Designing a minibinder for a halobacterial YcfA family protein

Our target is a YcfA family protein from Halobacteria.

Target sequence: MAKGTFSGKEIVKVMVNSGIYEWDRTNGDHAILRWEPPADHDSDARTVPVPLHDEVNMGTLRSIAEQAGAKDFDEFCAWIKRNR

Starting minibinder: MTIEEEMNKLYEEFSRELDEILENLKKKGLSEGEAEKIVDAKAKDAKYEIGEKAFQSGDSNALQFMMSMIFEVFRKVEEIKEKIKQ

Modelled complex:
């Protein structure tokens, strides 16, 4: 299955292993991932909640990709799949 | 220029800046602590710019290349910090 069948742990693993997202905290059943801009940038931090379910549904996965700043959902999923 | 070439250019600018910090350390009177703070700030800037390029591309190959570039940023920082300490 090319997309819609990732666990939350797989998504967190790939995003944190990318070297730019950090696991900020766990809030209930969610990992909260954060990408903090440099102090002198006029940009908001990106905050991406990832539910730690065994199967993250496609709607939630699309929301994760959008919050992470990915411009193409299918390419984001391909990236996760390559690195899970 | 491809997105990968743009990210590599950002890395190379970063790498050159770090080399300059090391070369000018004695000449400019920087302490080791001051030099390391500048190195850390430049690394954060480089990672941010590279990451933004990769995610804005919408290309999984660019995201994969970003990961190698971020690793190279980390490796360069470690190299320079070791040389600062002699």
């Amino acid at each position: 299955m090319a997309k819609g069948t990732f666990s939350g742990k797989e998504i967190v693993k790939v995003m944190v292993n990318s070297g730019i997202y950090e696991w900020d905290r766990t809030n209930g059943d969610h990992a909260i991932l954060r990408w903090e801009p440099p102090a002198d940038h006029d940009s908001d931090a990106r905050t991406v909640p990832v539910p730690l379910h065994d199967e993250v549904n496609m709607g939630t996965l699309r929301s994760i990709a959008e919050q992470a700043g990915a411009k193409d959902f299918d390419e984001f999923c391909a990236w996760i799949k390559r690195n899970r | 220029m491809t997105i990968e070439e743009e990210m590599n250019k950002l890395y190379e600018e970063f790498s050159r800046e770090l080399d300059e910090i090391l070369e000018n350390l004695k000449k400019k009177g920087l302490s080791e602590g001051e030099a390391e703070k500048i190195v850390d700030a430049k690394a954060k800037d480089a990672k941010y710019e590279i990451g933004e390029k990769a995610f804005q591309s919408g290309d999984s190959n660019a995201l994969q290349f970003m990961m190698s570039m971020i690793f190279e940023v980390f490796r360069k920082v470690e190299e320079i910090k070791e040389k600062i300490k002699q």

Every structure and outcome we discuss is a computed prediction, not a measurement from an assay.

We begin with K44A+I70V. When this mutant is modeled, the complex is more stable than with the starting design. On the binder's second helix, Ala44 still touches the target's Pro38 but loses the hydrogen bond that lysine made to the backbone of Pro37. On the third helix, Val70 covers the target's Gly19 and Ile20, just as isoleucine did. A smaller side chain may fit that spot more comfortably, but the contacts show no clear gain, and we cannot credit either mutation alone. We carry both forward.

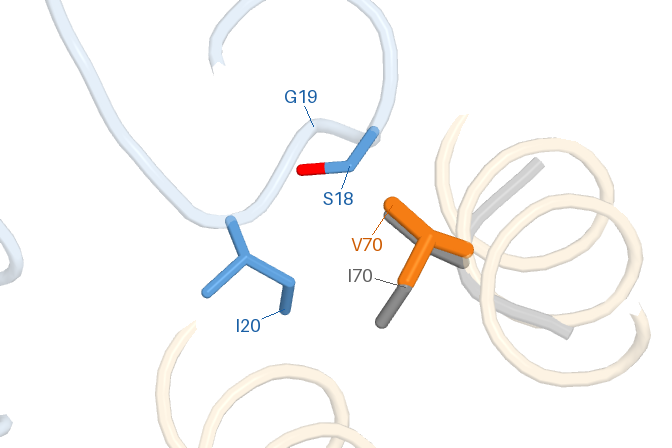
I70V beside the target's Ser18, Gly19 and Ile20, with the old side chain in gray, the new one in orange and target residues in blue. In every panel, a dashed line is a polar contact in that particular model; some don't hold up in repeat predictions, and the text doesn't count them.

Next comes L25K+K47L, and its predicted effect on binding is strongly unfavorable. The binder's Leu25, in the first helix, has no consistent contact with the target, and its Lys47, in the second, only grazes the target's Gly19 and Ile20. The mutant has no reliable placement on the target, so we have no new contacts to inspect. A lysine in place of leucine might disturb the binder's own core, but that is a guess.

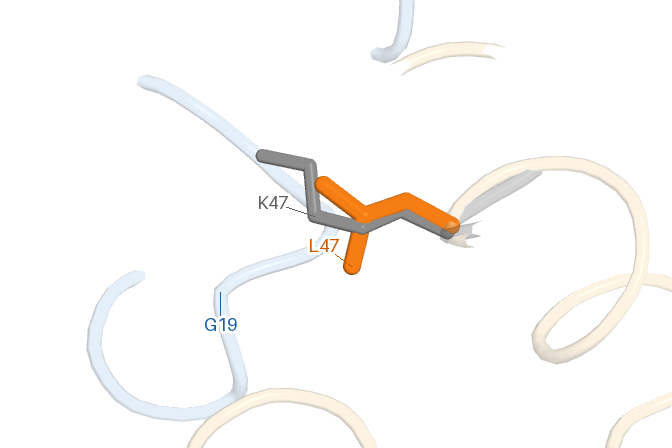
K47L near the target's Gly19, overlaid on the earlier design's pose.

Carrying K47E alone, the binder is predicted to interact far more weakly than the best design so far. Again, no dependable binding arrangement emerges. Lysine's faint contact with the target's Gly19 and Ile20 does not explain this. Both replacements at position 47 remove a positive charge, so perhaps that charge supports the binder's helices or its attraction to the target.

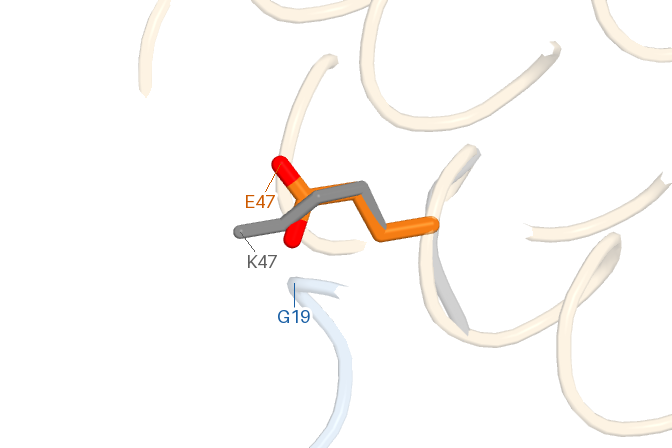
K47E near the target's Gly19, overlaid on the earlier design's pose.

Q56L+M66A, compared with the best design so far, is predicted to reduce affinity sharply. The binder's Gln56, in the second helix, only brushes the target's Lys71, but its Met66, in the third, lies against the target's Ile20 and Trp79. Alanine is probably too short to span that hydrophobic patch. With two mutations and an uncertain complex, though, we cannot assign the blame.

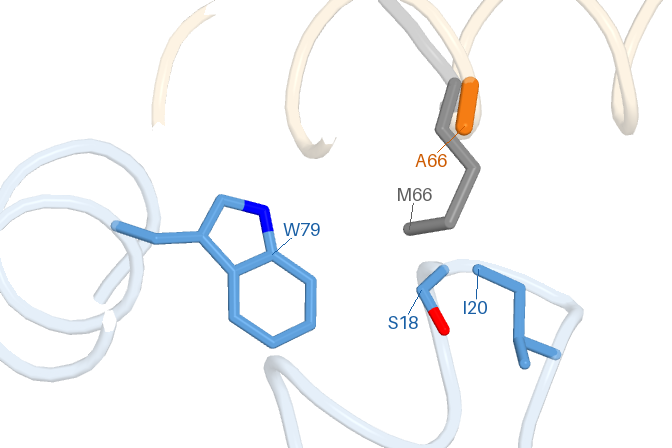
M66A with the target's Ser18, Ile20 and Trp79.

When we model Y48K+F55Y, the complex is greatly destabilized, and its geometry becomes uncertain. Both positions are on the binder's second helix. Tyr48 rests against the target's Trp35, Pro37, Pro38 and His41 and hydrogen bonds to its Ser43. The binder's Phe55 nestles among the target's Tyr21, Trp35, Ala68, Gly69, Ala70 and Trp79, with a backbone hydrogen bond to Lys71. Lysine gives up a flat ring at one site, while tyrosine brings a hydroxyl into largely nonpolar surroundings at the other. Either could be costly.

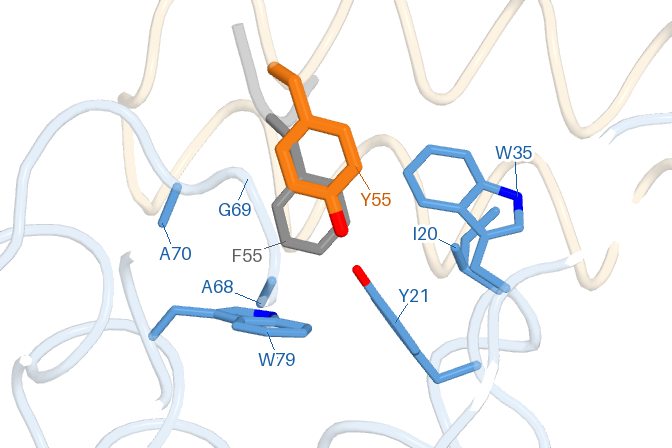
F55Y among the target's Ile20, Tyr21, Trp35, Ala68, Gly69, Ala70 and Trp79, overlaid on the earlier design's pose.

For A44D+M66F, the computed effect on binding is highly unfavorable, with no trustworthy arrangement of the two proteins. The binder's Ala44 had touched the target's Pro38, and aspartate brings negative charge toward a loop that already carries Asp40. Phenylalanine at binder position 66 stays hydrophobic, but its rigid ring may not settle against the target's Ile20 and Trp79 as flexible methionine does. These remain possibilities, since the mutations arrive together.

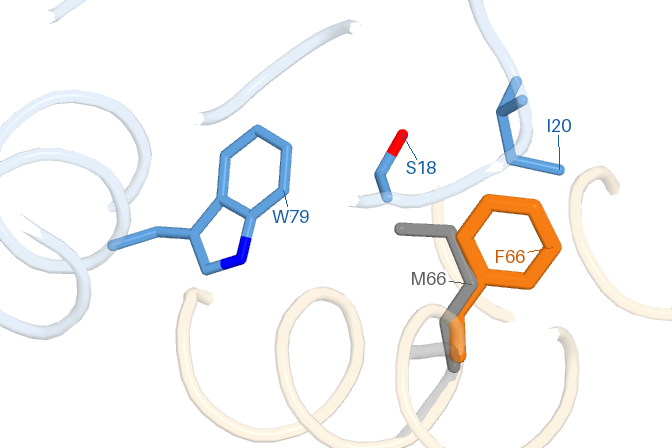
M66F with the target's Ser18, Ile20 and Trp79, overlaid on the earlier design's pose.

With G58N, the binder's modeled interaction is much weaker than that of the best design so far. Gly58 sits in the loop between the binder's second and third helices, just within reach of the target's Lys71, Asp72 and Glu75. Those slight contacts do not explain why the mutant lacks a convincing docking position. Glycine may allow a tight turn, or a close approach, that a side chain hinders.

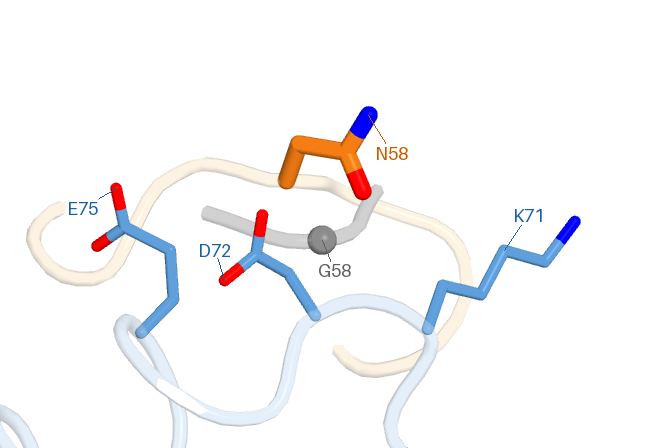
G58N near the target's Lys71, Asp72 and Glu75.

Q64N is predicted to lower affinity relative to the best design so far. On the binder's third helix, glutamine leans on the target's Arg82 and hydrogen bonds to its Asn83. Asparagine does both too, so the contacts give no explanation. Being one carbon shorter, with no charge to compensate, it may make them with poorer geometry. We keep the glutamine.

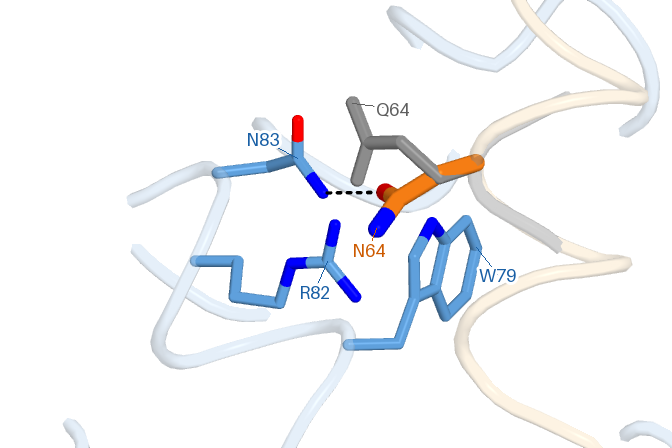
Q64N with the target's Trp79, Arg82 and Asn83.

Modeling A44Y+D45I gives a far less stable complex, with no well-defined position for the binder. The binder's Ala44 had touched the target's Pro38, and its Asp45 had touched Pro38 and His41. Two bulky hydrophobic side chains might crowd this target loop, though we cannot tell whether one alone would do so.

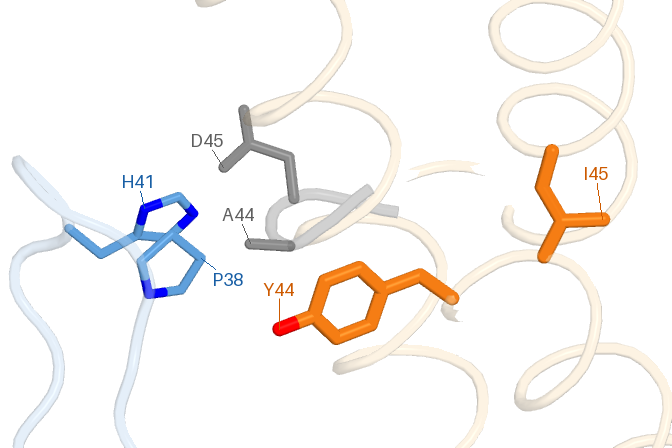
A44Y+D45I beside the target's Pro38 and His41, overlaid on the earlier design's pose.

Now take F55Y+M66L, whose predicted effect is very unfavorable for binding. The complex is again too uncertain to read. Tyrosine adds its hydroxyl where the binder's Phe55 met the target's Tyr21, Trp35 and Trp79, and branched leucine replaces the binder's Met66 against the target's Ile20 and Trp79. Notice that Tyr55 has now fared badly with two different partners, and so has every mutant that replaces Met66. That suggests both sites are particular about shape, although neither has been changed alone.

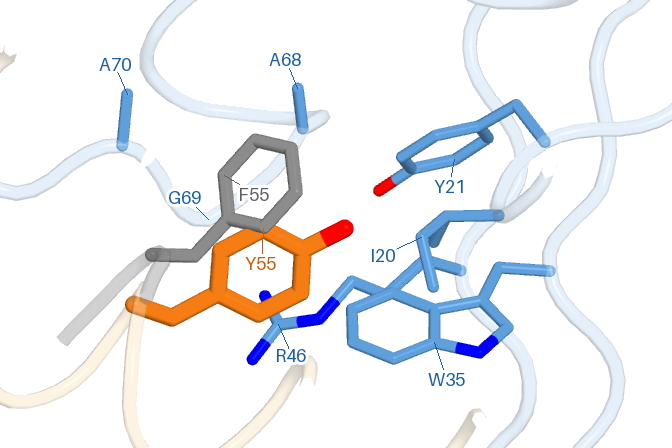
F55Y among the target's Ile20, Tyr21, Trp35, Arg46, Ala68, Gly69 and Ala70, overlaid on the earlier design's pose.

Bearing G51F, the binder is expected to hold the target far more weakly than the best design so far does. Gly51 lies on the binder's second helix between Tyr48 and Phe55, lightly touching the target's Ile20 and Trp35. The mutant finds no credible fit. Glycine probably lets the helix lie close to the target, and a phenyl ring would wedge the two apart.

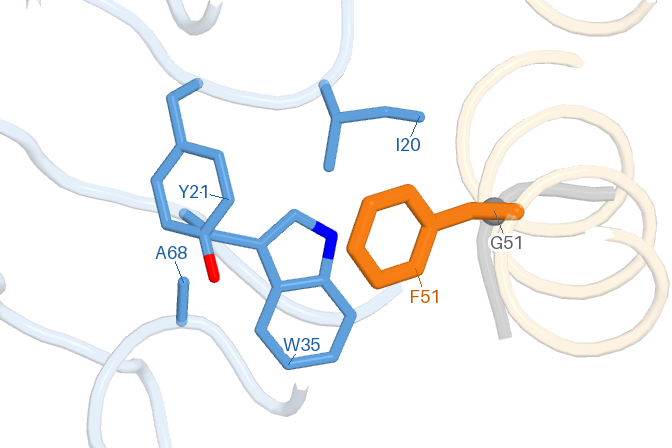
G51F with the target's Ile20, Tyr21, Trp35 and Ala68.

D45S, set against the best design so far, is predicted to enhance affinity. The binder's Asp45 lay against the target's Pro38 and His41, whereas serine only skims those two and Asp40. Elsewhere, the binder's Gln64 gains a hydrogen bond to the target's Arg82, and its Glu52 loses a salt bridge to the target's Arg46. In the starting design, Asp45 sat close to the like charge of the target's Asp40, so a small, neutral, polar residue may ease repulsion without adding bulk. We carry Ser45 forward.

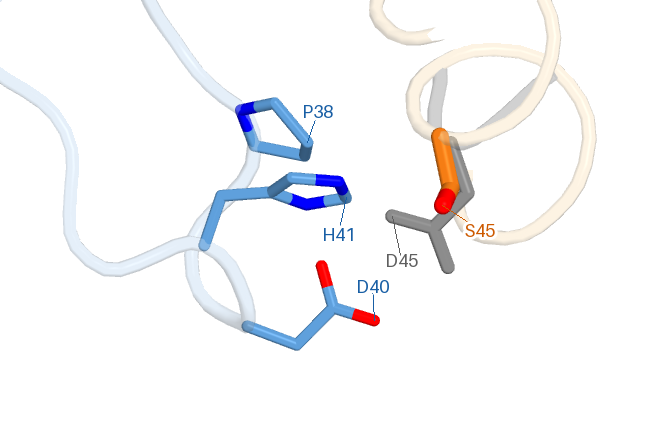
D45S beside the target's Pro38, Asp40 and His41.

When A44K is modeled, restoring the original lysine, the stability of the complex is about unchanged. Alanine by now hardly reaches the target's Pro38. Lysine contacts the target's Glu36 and Pro38 and regains the hydrogen bond to the Pro37 backbone, and the salt bridge from the binder's Glu52 to the target's Arg46 returns. So more contacts need not mean a better prediction, perhaps because exposed polar groups do nearly as well with water. Ala44 stays.

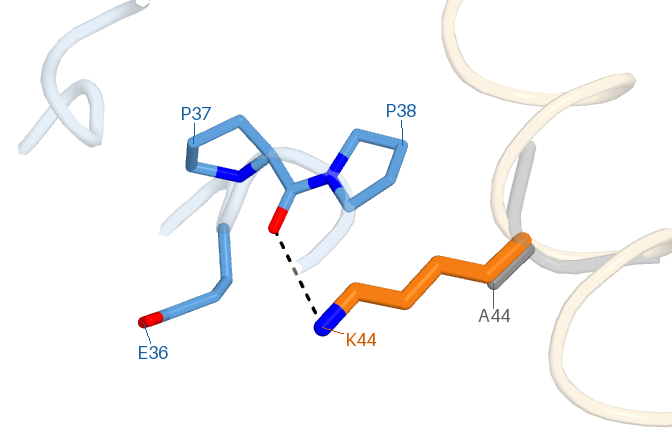
A44K with the target's Glu36, Pro37 and Pro38.

For E52M+Q64D, the predicted effect on binding is favorable. On the binder's second helix, Glu52 had only grazed the target's Trp35, while methionine rests against it, a natural pairing of a flexible nonpolar chain with an aromatic ring. The binder's Asp64 turns glutamine's hydrogen bond to the target's Arg82 into a salt bridge and keeps the bond to Asn83. Nearby, the binder's Ser60 gains backbone and side-chain hydrogen bonds to that arginine, while its Asn61 loses one. Asparagine is the same length as aspartate and fared worse than glutamine, which suggests that charge matters here. Either mutation could supply the gain, and we carry both forward.

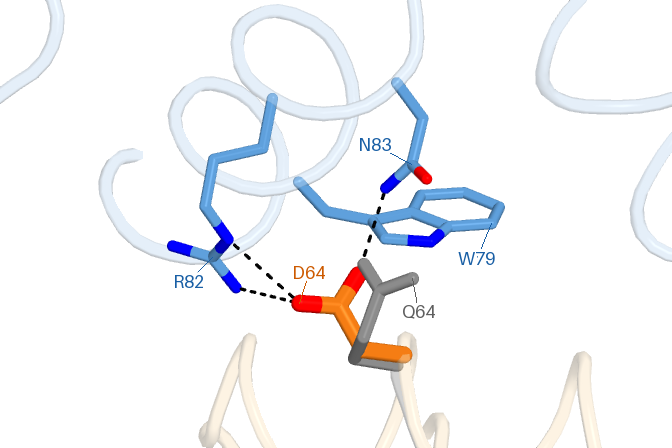
Q64D with the target's Trp79, Arg82 and Asn83.

Carrying S45A+D64N, the binder forms a weaker predicted interaction than the best design so far. Its Ala45 sits against the target's Pro38, giving up serine's hydroxyl and its light contacts with Asp40 and His41. The binder's Asn64 still touches the target's Arg82 and bonds to Asn83, but the salt bridge is gone. The binder's Ser60 also loses its bonds to that arginine, while its Asn61 regains one. This fits a role for the negative charge, though Ala45 may share the cost.

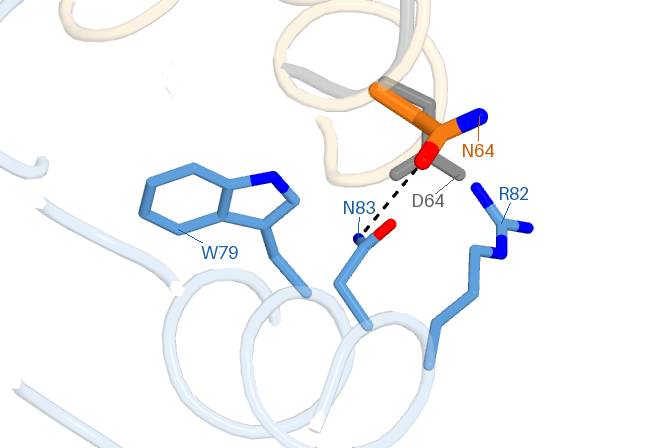
D64N with the target's Trp79, Arg82 and Asn83.

Y48K+L63K is predicted to reduce affinity greatly compared with the best design so far, and it leaves the binder's placement unresolved. Once again, the binder loses the Tyr48 ring that covered the target's Trp35, Pro37, Pro38 and His41, along with its bond to Ser43. The binder's Leu63, on the third helix, had lain against the target's Trp79. Burying a charge at either site is probably expensive, but we cannot separate the two.

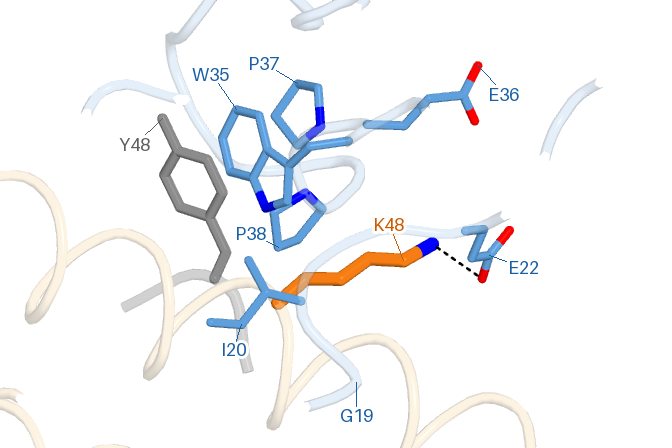
Y48K with the target's Gly19, Ile20, Glu22, Trp35, Glu36, Pro37 and Pro38.

The best design overall therefore carries K44A+D45S+E52M+Q64D+I70V. Its modeled interface is confident, and it is predicted to bind far better than the starting design.

Final minibinder: MTIEEEMNKLYEEFSRELDEILENLKKKGLSEGEAEKIVDAKAASAKYEIGMKAFQSGDSNALDFMMSMVFEVFRKVEEIKEKIKQ

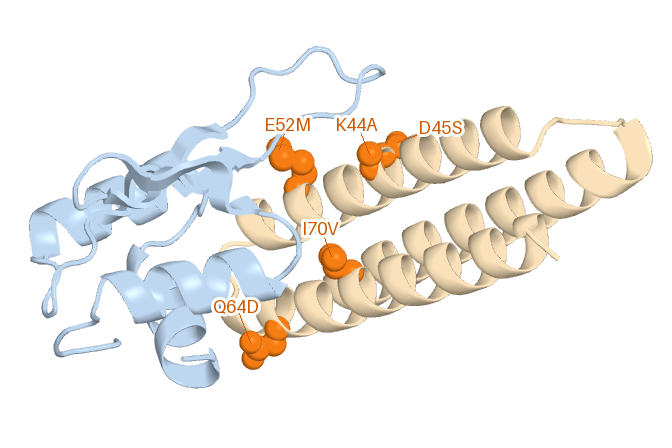
The final complex, with the target in pale blue, the binder in pale orange and the side chains that differ from the start as orange spheres.

So what does this target want? The predictions favor a hydrophobic face built from the binder's second and third helices. Tyr48 supplies a ring for the target's Trp35 and neighboring prolines, with a hydroxyl for Ser43. The binder's Met52 adds nonpolar contact with the target's Trp35, and its Phe55 sets a plain aromatic ring among Tyr21, Trp35 and Trp79. The binder's Leu63, Met66 and Met67 cover the target's Trp79, while its Met66 and Val70 meet the target's Ile20.

Around that face, the predictions favor an aspartate at binder position 64 for the target's Arg82 and Asn83, and a serine at 60 for its Glu75 and Arg82. They favor a small, neutral serine at binder position 45, and accept alanine or lysine at 44.

The clearest things to avoid, each predicted from a single mutation, are a bulky ring in place of the binder's Gly51, asparagine at 58 or 64, and glutamate in place of Lys47. Paired mutations also caution, less firmly, against lysine at 48 or 63, tyrosine at 55, replacing Met66, and bulk or negative charge facing the target's Pro38 loop.